The target is a pyridoxamine 5'-phosphate oxidase family protein from Rhodospirillales, or possibly one domain of it: MAFSQQIKDLIFNAHKDHCVCMLATVGDDGPNISPKGSVIIYDDEHLAYWERSKKAALKNVQNDNRVVVMYSNKALAEGGGLDLPGGIIRFYGTAEIHERGEFRDKVRTMLQEREIDHEGAEEGFAVLIKLDRAVDMRGKPVN

The starting binder is an antibody Fv: VH: QVQLQESGPGLVKPSQTLSLTCSFSGFSITSGPYWWGWIRQPSGKGLEWLAYIAVNGIAYYNPSLKSRLTISKDTSKNQVSLKITSVTAADTAVYFCARMTPVSIDYWGQGTLVTVSS VL: DIQMTQSTSSLSASVGDRVTITCRASQRIYNHLAWYQQKPGKAVKLLIYYANKLQSGVPSRFSGSGSGTDYTLTISSLQQEDFATYFCQQQYIAPLTFGQGTKLEIK

Computed backbone of the complex, before any changes:
């Protein structure tokens, strides 16, 4: 599984582009969806994000680690040289929390500067998402 | 096509500062999430990692060269630079710039020879 | 620091041979092991990352294996263009460190 550099850049710049990724989690009280401004493609098989707020999404992941991350960029919906129909990517996988250690430290170095400048960012956790699949709006693999 | 090109002085006198620049084409150093770094190889010897810098400015240095190293980036020129102060003959090597991921060094430059000699 | 050891500095082989090159880390590196090919006058080329994953564009005759501290690069049927120096490298913890290299020579 290898993502094109264009897709890596779309995810890396999602917050700057006003297309922040949305994280869906499963909880006992029902589903939760929250914006995550720090989502990155960590490697061929993982996403990562920085968990600073430690609210419902974290609680849900600790109980049921199945997640979906959605990227949606309306400006790309019409095509125009990028092969991403509808401007939508859905990433399906399972989350793993890293409160400390080498993987946490690596994720922190991969974040945009604004993400490490947030109040409380130094106490954040890295969340790695092992990907099952990443698909466009038609359900076709994007990797 | 991603290309990395080292530029350096060729010859540097002992005790001077060695300055190296890596120019990237086909790829922006603001694209992430990558690290940008330097590796060197003395003639007939092994490879030695020197430093890397992340998009967010966090830098790591090989402790064996202590405070002699400075890595920096210039996003407007799409360049990464390395300085090595107080050079000696032991700093004679081929210097490579590189793009790095969490698990590999996936692109290397061709290398540029720097000789430290009186 | 993690030391990477390639016990064989030079290896002679013929075209068509199966070749293995070994690499040992001084501590566990959790499969953060890469293999590189170096030829004079050419850029260093990534072959294998994360111990056993083949880099895009690299021929399938190259493979990697191992875990813990012991790792192996295998070339299943040696070709003329494979005569080069091969390095292992750990990407687990800075400082990033390389094996000493194994020069593969034509017999």
């Amino acid at each position: 599984m290898a993502f094109s550099q264009q897709i890596k850049d779309l995810i890396f710049n999602a917050h700057k582009d006003h297309c922040v990724c949305m994280l869906a989690t499963v909880g006992d009280d029902g589903p939760n969806i929250s914006p995550k401004g720090s989502v990155i493609i960590y490697d061929d098989e993982h996403l990562a994000y920085w968990e600073r707020s430690k609210k419902a999404a974290l609680k849900n992941v600790q109980n049921d680690n199945r997640v979906v991350v959605m990227y949606s960029n309306k400006a790309l919906a019409e095509g125009g040289g990028l092969d991403l129909p509808g401007g939508i990517i859905r990433f399906y996988g399972t989350a793993e929390i890293h409160e400390r250690g080498e993987f946490r430290d690596k994720v922190r170095t991969m974040l945009q500067e604004r993400e490490i400048d947030h109040e409380g960012a130094e106490e954040g956790f890295a969340v790695l998402i092992k990907l099952d699949r990443a698909v466009d709006m038609r359900g076709k693999p994007v990797n | 096509q991603v290309q990395l090109q080292e530029s350096g002085p060729g010859l540097v006198k002992p005790s001077q500062t060695l300055s190296l620049t890596c120019s990237f084409s086909g790829f922006s150093i603001t694209s992430g999430p990558y690290w940008w770094g330097w590796i060197r190889q003395p003639s007939g010897k092994g490879l030695e990692w020197l430093a890397y810098i992340a998009v967010n400015g966090i830098a790591y240095y090989n402790p064996s060269l202590k405070s002699r190293l400075t890595i920096s980036k210039d996003t407007s020129k799409n360049q990464v630079s390395l300085k090595i102060t107080s050079v000696t003959a032991a700093d004679t090597a081929v210097y490579f710039c590189a793009r790095m991921t969490p698990v590999s060094i996936d692109y290397w430059g061709q290398g540029t020879l720097v000789t430290v000699s009186s | 620091d993690i030391q990477m050891t390639q016990s064989t500095s030079s290896l002679s082989a013929s075209v068509g041979d199966r070749v293995t090159i070994t690499c040992r880390a001084s501590q566990r590196i959790y499969n953060h092991l890469a293999w590189y090919q170096q030829k004079p006058g050419k850029a260093v080329k990534l072959l294998i990352y994360y111990a056993n994953k083949l880099q895009s564009g690299v021929p399938s005759r190259f493979s990697g294996s191992g875990s813990g501290t012991d790792y192996t690069l295998t070339i299943s049927s040696l070709q003329q263009e494979d005569f080069a120096t091969y390095f292992c490298q750990q990407q687990y913890i800075a400082p990033l460190t390389f094996g000493q290299g194994t020069k593969l020579e034509i017999k």

The site centers on a helical stretch of the target from Glu102 to Ile116, along with a strand and loop around Tyr42 and a patch near the N-terminus. Binder residues are marked VH or VL, and all others belong to the target. Numbering runs sequentially along each chain and follows no antibody scheme. Structures and outcomes alike are computed, not measured, with each effect on binding judged from how a structure predictor rates the interface.

What does VH V55F do in CDR-H2? It is predicted to weaken binding. The valine rests against Phe12, and phenylalanine keeps that contact while reaching Met110, Leu111 and Gln112. Elsewhere, some contacts form while packing against Gln5 and Glu102 is lost, so the ring may fit only at a cost to other loops. The valine stays.

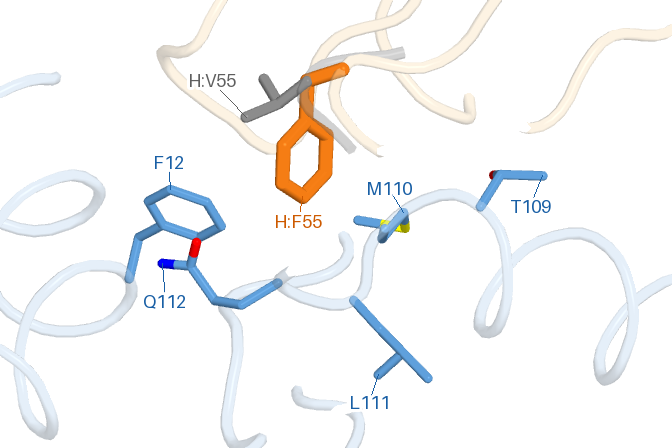
VH V55F, with the old side chain in gray, the new one in orange, and target residues including Phe12, Met110, Leu111 and Gln112 in blue. The close-ups each come from a single predicted structure, whose polar contacts are dashed; the description keeps to bonds found in a majority of the models.

How does VH Y34F fare in CDR-H1? Predicted binding is about the same, and the swap is not kept. Removing the hydroxyl costs a hydrogen bond to Gln5, but the ring still lies against that residue. The backbone of VH Gly32 also picks up a bond to Gln5, which may compensate.

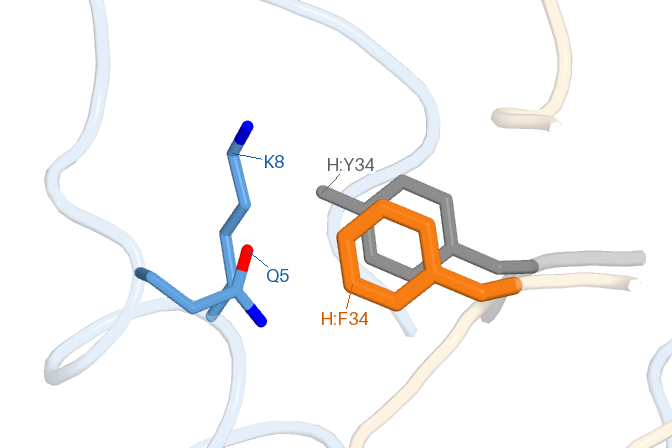
VH Y34F beside Gln5 and Lys8.

What about VH A54L in CDR-H2? The result is a large predicted loss. Alanine sets its lone methyl group against Thr109, whereas with leucine the antibody cannot be placed reliably. There is probably too little room for a branched side chain.

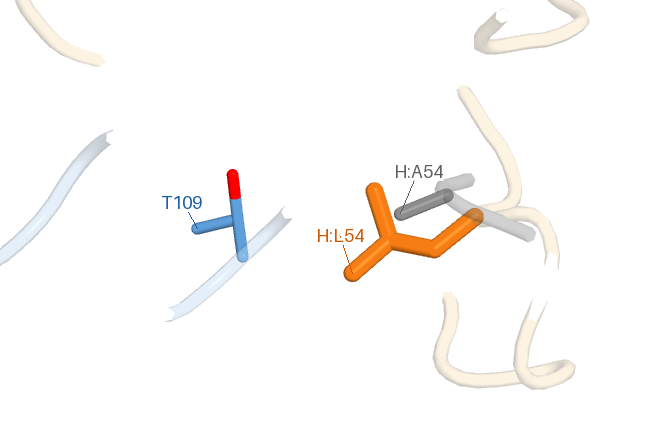
VH A54L next to Thr109.

Does VH N56L, in the same loop, change anything? It is predicted to weaken binding sharply. Asparagine hydrogen-bonds to the backbone of Arg108, Thr109 and Leu111 and also touches Glu113 and Ile116. Leucine is similar in size but cannot make those bonds, a likely reason that it yields no trustworthy model of the complex.

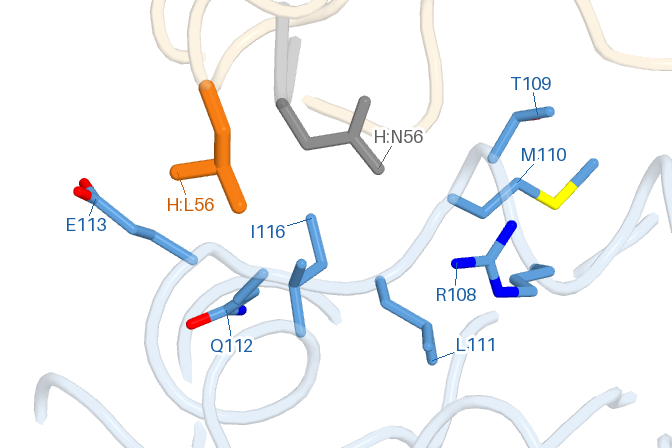
VH N56L with the stretch from Arg108 to Glu113, plus Ile116.

What happens with VH Y34D in CDR-H1? This is a predicted loss. Tyrosine lies against Gln5 and bonds to it, while aspartate leaves the binding arrangement uncertain. Since phenylalanine is tolerated, the trouble is more likely the missing ring or the added charge than the missing hydroxyl.

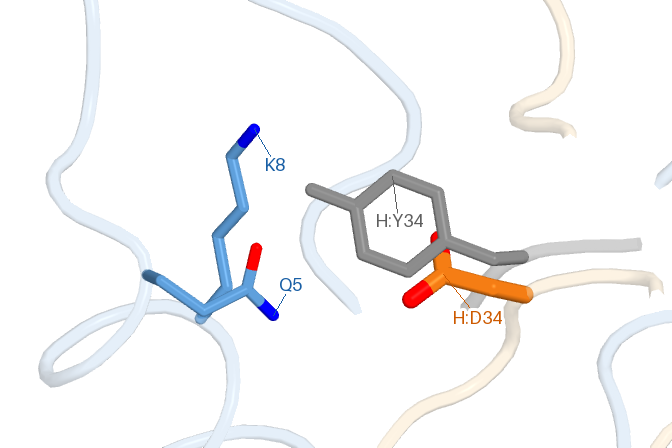
VH Y34D near Gln5 and Lys8.

Where does VH Y60L in CDR-H2 lead? It brings a predicted gain and becomes the best design so far. Tyrosine leans on Thr109, which the smaller leucine only grazes. Across the interface, VL Tyr92 trades its contact with Glu102 for a backbone hydrogen bond to Lys106. Less bulk may let the antibody settle better, though the local contacts alone do not explain the gain.

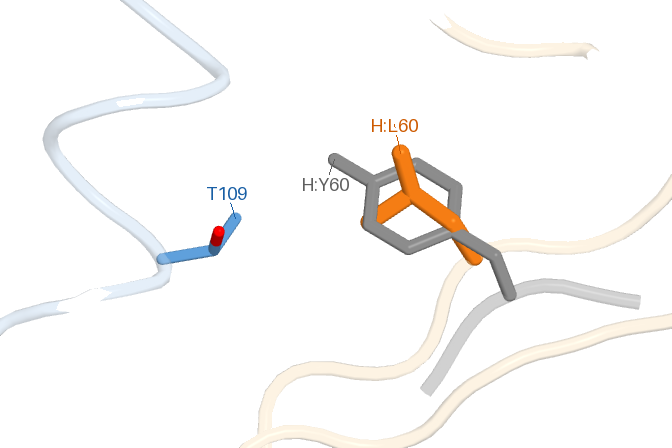
VH Y60L alongside Thr109.

With that leucine carried forward, what does VH S31T do in CDR-H1? The swap is predicted to weaken binding. Serine just brushes Phe12, and threonine makes no consistent contact with the target. So small a difference offers little explanation.

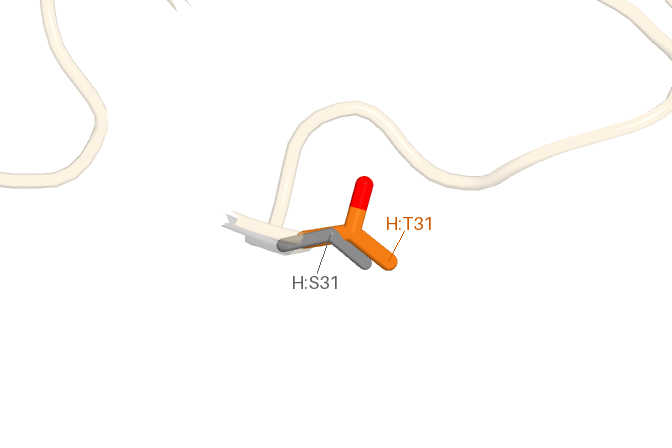
VH S31T, with no target residue close enough to be drawn.

How does VH V103W fare in CDR-H3? It comes out as a predicted loss. Valine sits against Asp43, while tryptophan meets Lys8 instead. Meanwhile VH Pro33 leaves Phe12 and Ile40, and VH Trp35 leaves Lys106. In this design, the large ring seems to disturb more packing than it supplies.

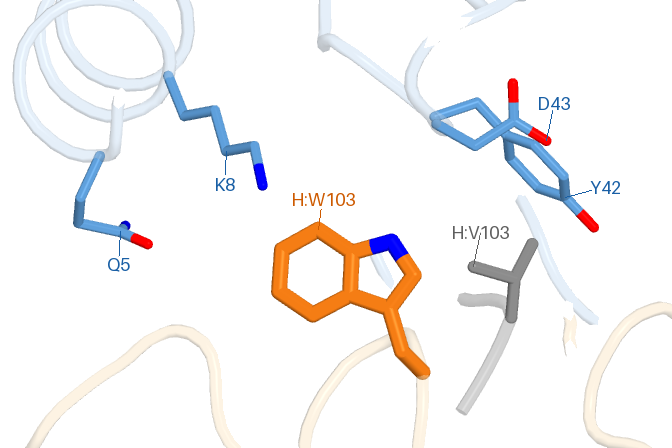
VH V103W among Gln5, Lys8, Tyr42 and Asp43.

What comes of VH G32I in CDR-H1? A large predicted loss follows. Glycine only skims Lys8, Asp9 and Phe12, whereas isoleucine presses on Lys8, Phe12 and Met110 and bonds to Gln5 through its backbone. Its neighbors change partners, with VH Pro33 moving from Phe12 and Ile40 to Tyr42. The loop may depend on glycine's small size or flexibility.

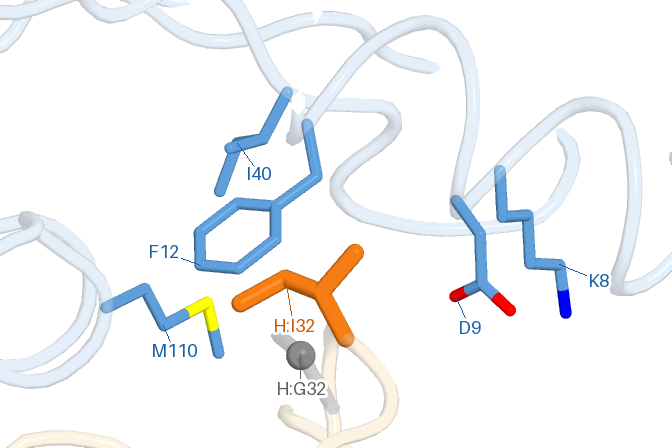
VH G32I with Lys8, Asp9, Phe12, Ile40 and Met110.

What does the pair VL I93T/P95T do in CDR-L3? It is predicted to strengthen binding, and both swaps join the best design so far. Before, VL Ile93 simply touches Glu102 and VL Pro95 has no lasting contact. Now both threonines hydrogen-bond to Glu102, and VL Thr93 also meets Phe103.

Hydroxyls are good partners for a carboxylate, but the whole antibody also shifts. VH Leu60 settles against Asp105 and Thr109, CDR-H1 gives up contacts with Gln5, Phe12 and Ile40, and VL Asp1 comes near the like-charged Glu102. Neither swap can be credited alone.

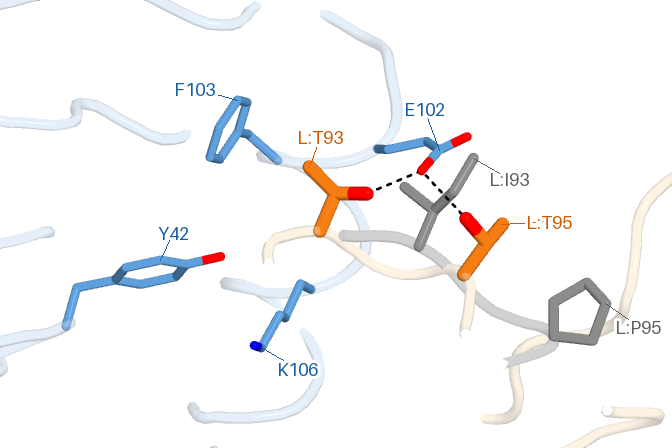
VL I93T/P95T with Tyr42, Glu102, Phe103 and Lys106.

Does VL Q91D, also in CDR-L3, make a difference? It gives a predicted loss. Both residues bond to Lys106 through their backbone, and the new negative charge forms no salt bridge with it. VL His32 loses touch with Tyr42 while VL Ala94 gains a bond to Glu102, leaving the cause unclear.

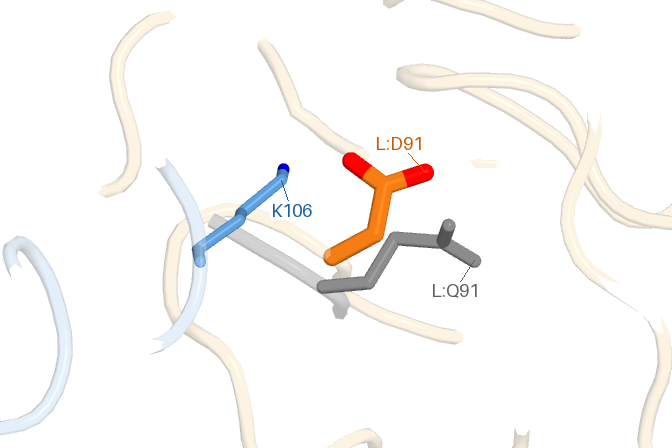
VL Q91D beside Lys106.

What about VH N56S/VL Y50E, in CDR-H2 and CDR-L2? Together they are predicted to weaken binding. Serine loses the asparagine's bonds to the target backbone and scarcely reaches Ile116. Glutamate forms a salt bridge with Lys8 but gives up the tyrosine's packing against Asp43 and Asp44 and its bond to the Asp44 backbone. Either swap, or both, could be responsible.

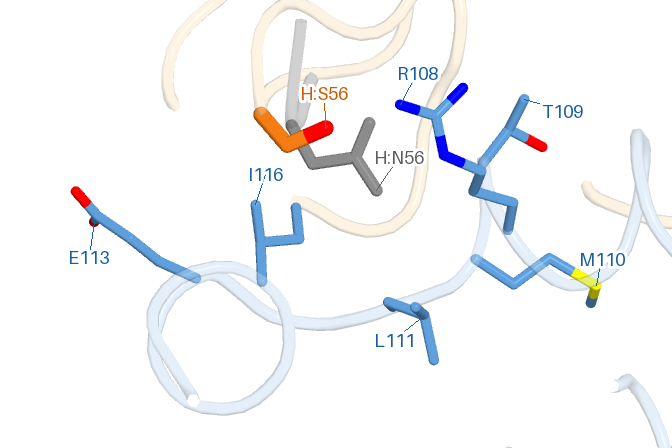
VH N56S with target residues including Arg108, Thr109, Leu111 and Ile116.

How does VH I58V play out in CDR-H2? Predicted binding is essentially unchanged, and isoleucine stays. Both side chains touch Arg108, Thr109 and Ile116, so the extra carbon appears to add little.

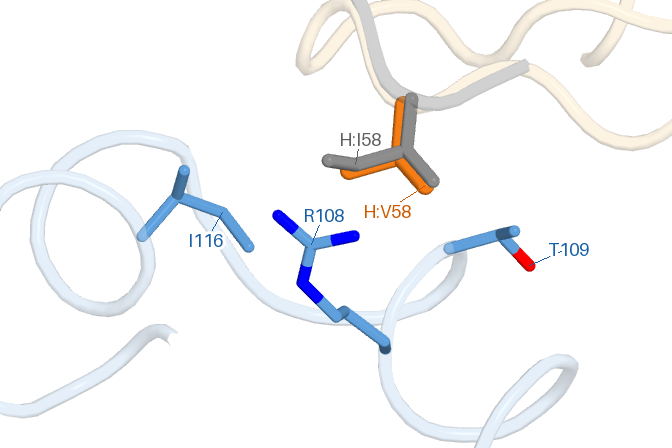
VH I58V near Arg108, Thr109 and Ile116.

What is the effect of VL Y30D in CDR-L1? The predicted loss is large. Tyrosine lies across Glu45, His46 and Lys130, while aspartate holds on to none of them. VL His32 and VL Tyr92 also lose their packing against Tyr42. A short acid probably both lacks the reach and is repelled by this acidic loop.

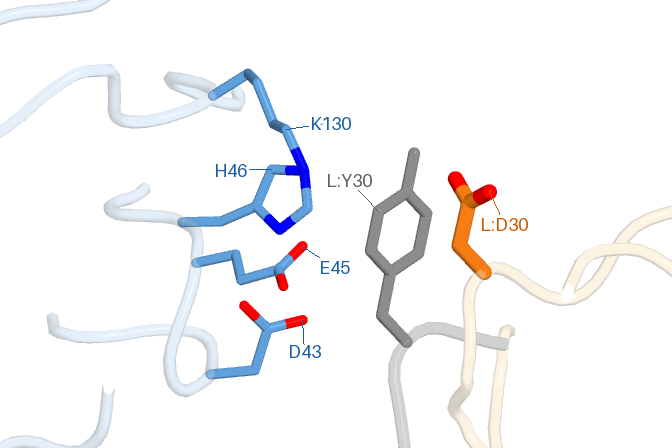
VL Y30D with Asp43, Glu45, His46 and Lys130.

What happens with VH W35F/VL T93I, in CDR-H1 and CDR-L3? Predicted binding holds about level, and neither swap is kept. Phenylalanine still touches Thr109 but loses the tryptophan's hydrogen bond to it and the contact with Met110. Isoleucine stays against Glu102 and Phe103 without the threonine's hydrogen bond. Neither bond looks essential, although the swaps could offset each other, and a new contact between VH Tyr52 and Thr109 may help.

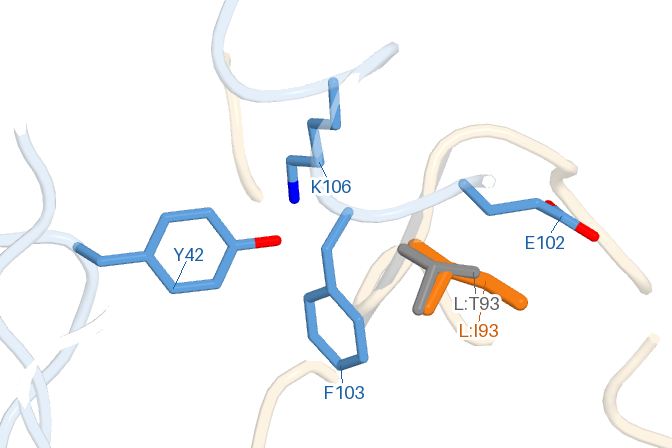
VL T93I among Tyr42, Glu102, Phe103 and Lys106.

Where does VL H32A in CDR-L1 lead? It is predicted to weaken binding greatly. Histidine nestles against Tyr42 and Asp43 and hydrogen-bonds to the latter. Alanine keeps none of this, and VL Tyr50 also loses contact with Asp43. A polar ring seems well suited to this spot, offering both a flat surface and a partner for the acid.

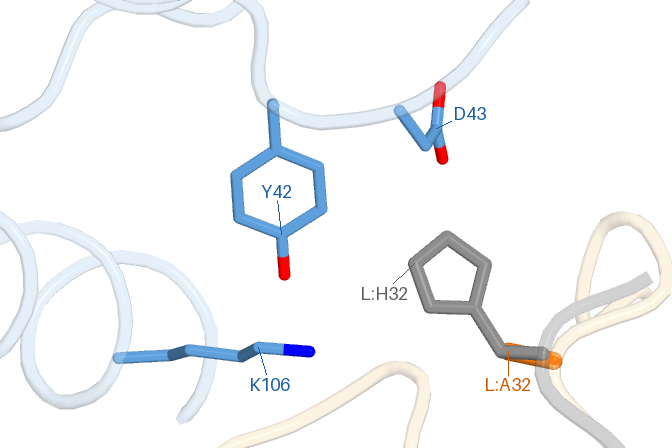
VL H32A near Tyr42, Asp43 and Lys106.

What does VH V103W do in CDR-H3 with the two CDR-L3 threonines in place? Here it is a predicted gain, and it is kept. Valine has no stable target contact in this design, while tryptophan spans Lys8, Tyr42 and Asp43. VH Pro102 loses a backbone bond to Lys106, and VL Ala94 gains one to Glu102. The shifted antibody has already given up the VH Pro33 contacts that this swap disrupts in the earlier trial, which may be why the ring now pays off.

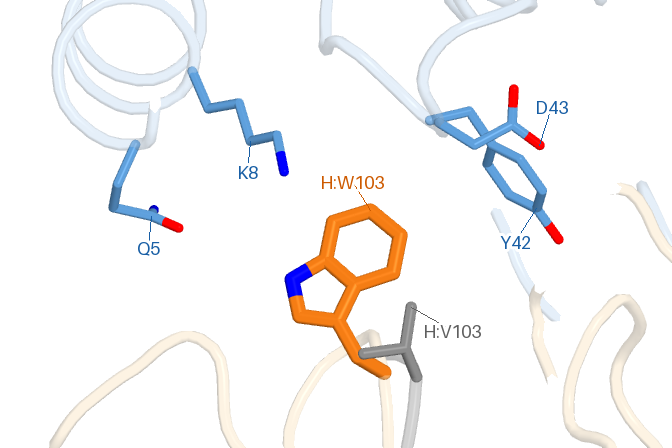
VH V103W with Gln5, Lys8, Tyr42 and Asp43.

The best design overall carries VH Y60L/V103W and VL I93T/P95T. Its interface is modelled with confidence, and it shows a large predicted gain over the start.

Its sequence is: VH: QVQLQESGPGLVKPSQTLSLTCSFSGFSITSGPYWWGWIRQPSGKGLEWLAYIAVNGIALYNPSLKSRLTISKDTSKNQVSLKITSVTAADTAVYFCARMTPWSIDYWGQGTLVTVSS VL: DIQMTQSTSSLSASVGDRVTITCRASQRIYNHLAWYQQKPGKAVKLLIYYANKLQSGVPSRFSGSGSGTDYTLTISSLQQEDFATYFCQQQYTATLTFGQGTKLEIK

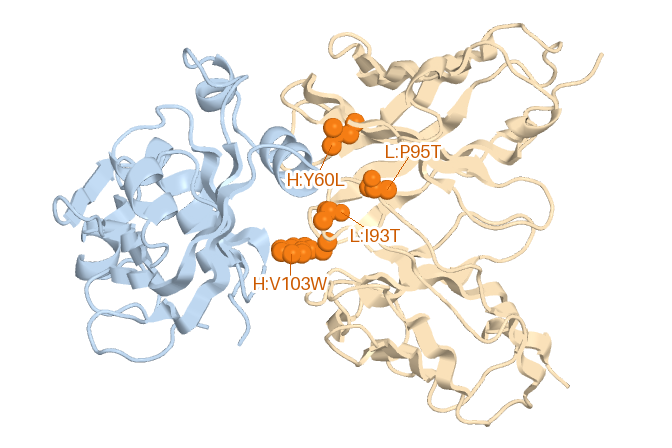
The whole final complex, with the target in pale blue, the binder in pale orange and the side chains that differ from the start as orange spheres.

So what does this target want from a binder? Around Thr109, the predictions favor a close fit: a small residue at VH 54, an asparagine at VH 56 to bond with the target backbone, and leucine over tyrosine at VH 60. There is more latitude at VH 58, where isoleucine or valine serves, and apparently in the choice of aromatic ring at VH 35. Near Glu102, they favor threonines at VL 93 and 95, introduced as a pair, though the hydroxyl at VL 93 may be dispensable.

Along the acidic stretch from Tyr42 to His46, the predictions favor rings: VL Tyr30, VL His32, probably VL Tyr50, and VH Trp103 once the CDR-L3 swaps have shifted the antibody. They argue against added bulk at VH 31, 32, 54 and 55, and against replacing the amide at VH 56. They also discourage new acids, since every trial that adds one, at VH 34 or at VL 30, 50 or 91, ends in a predicted loss.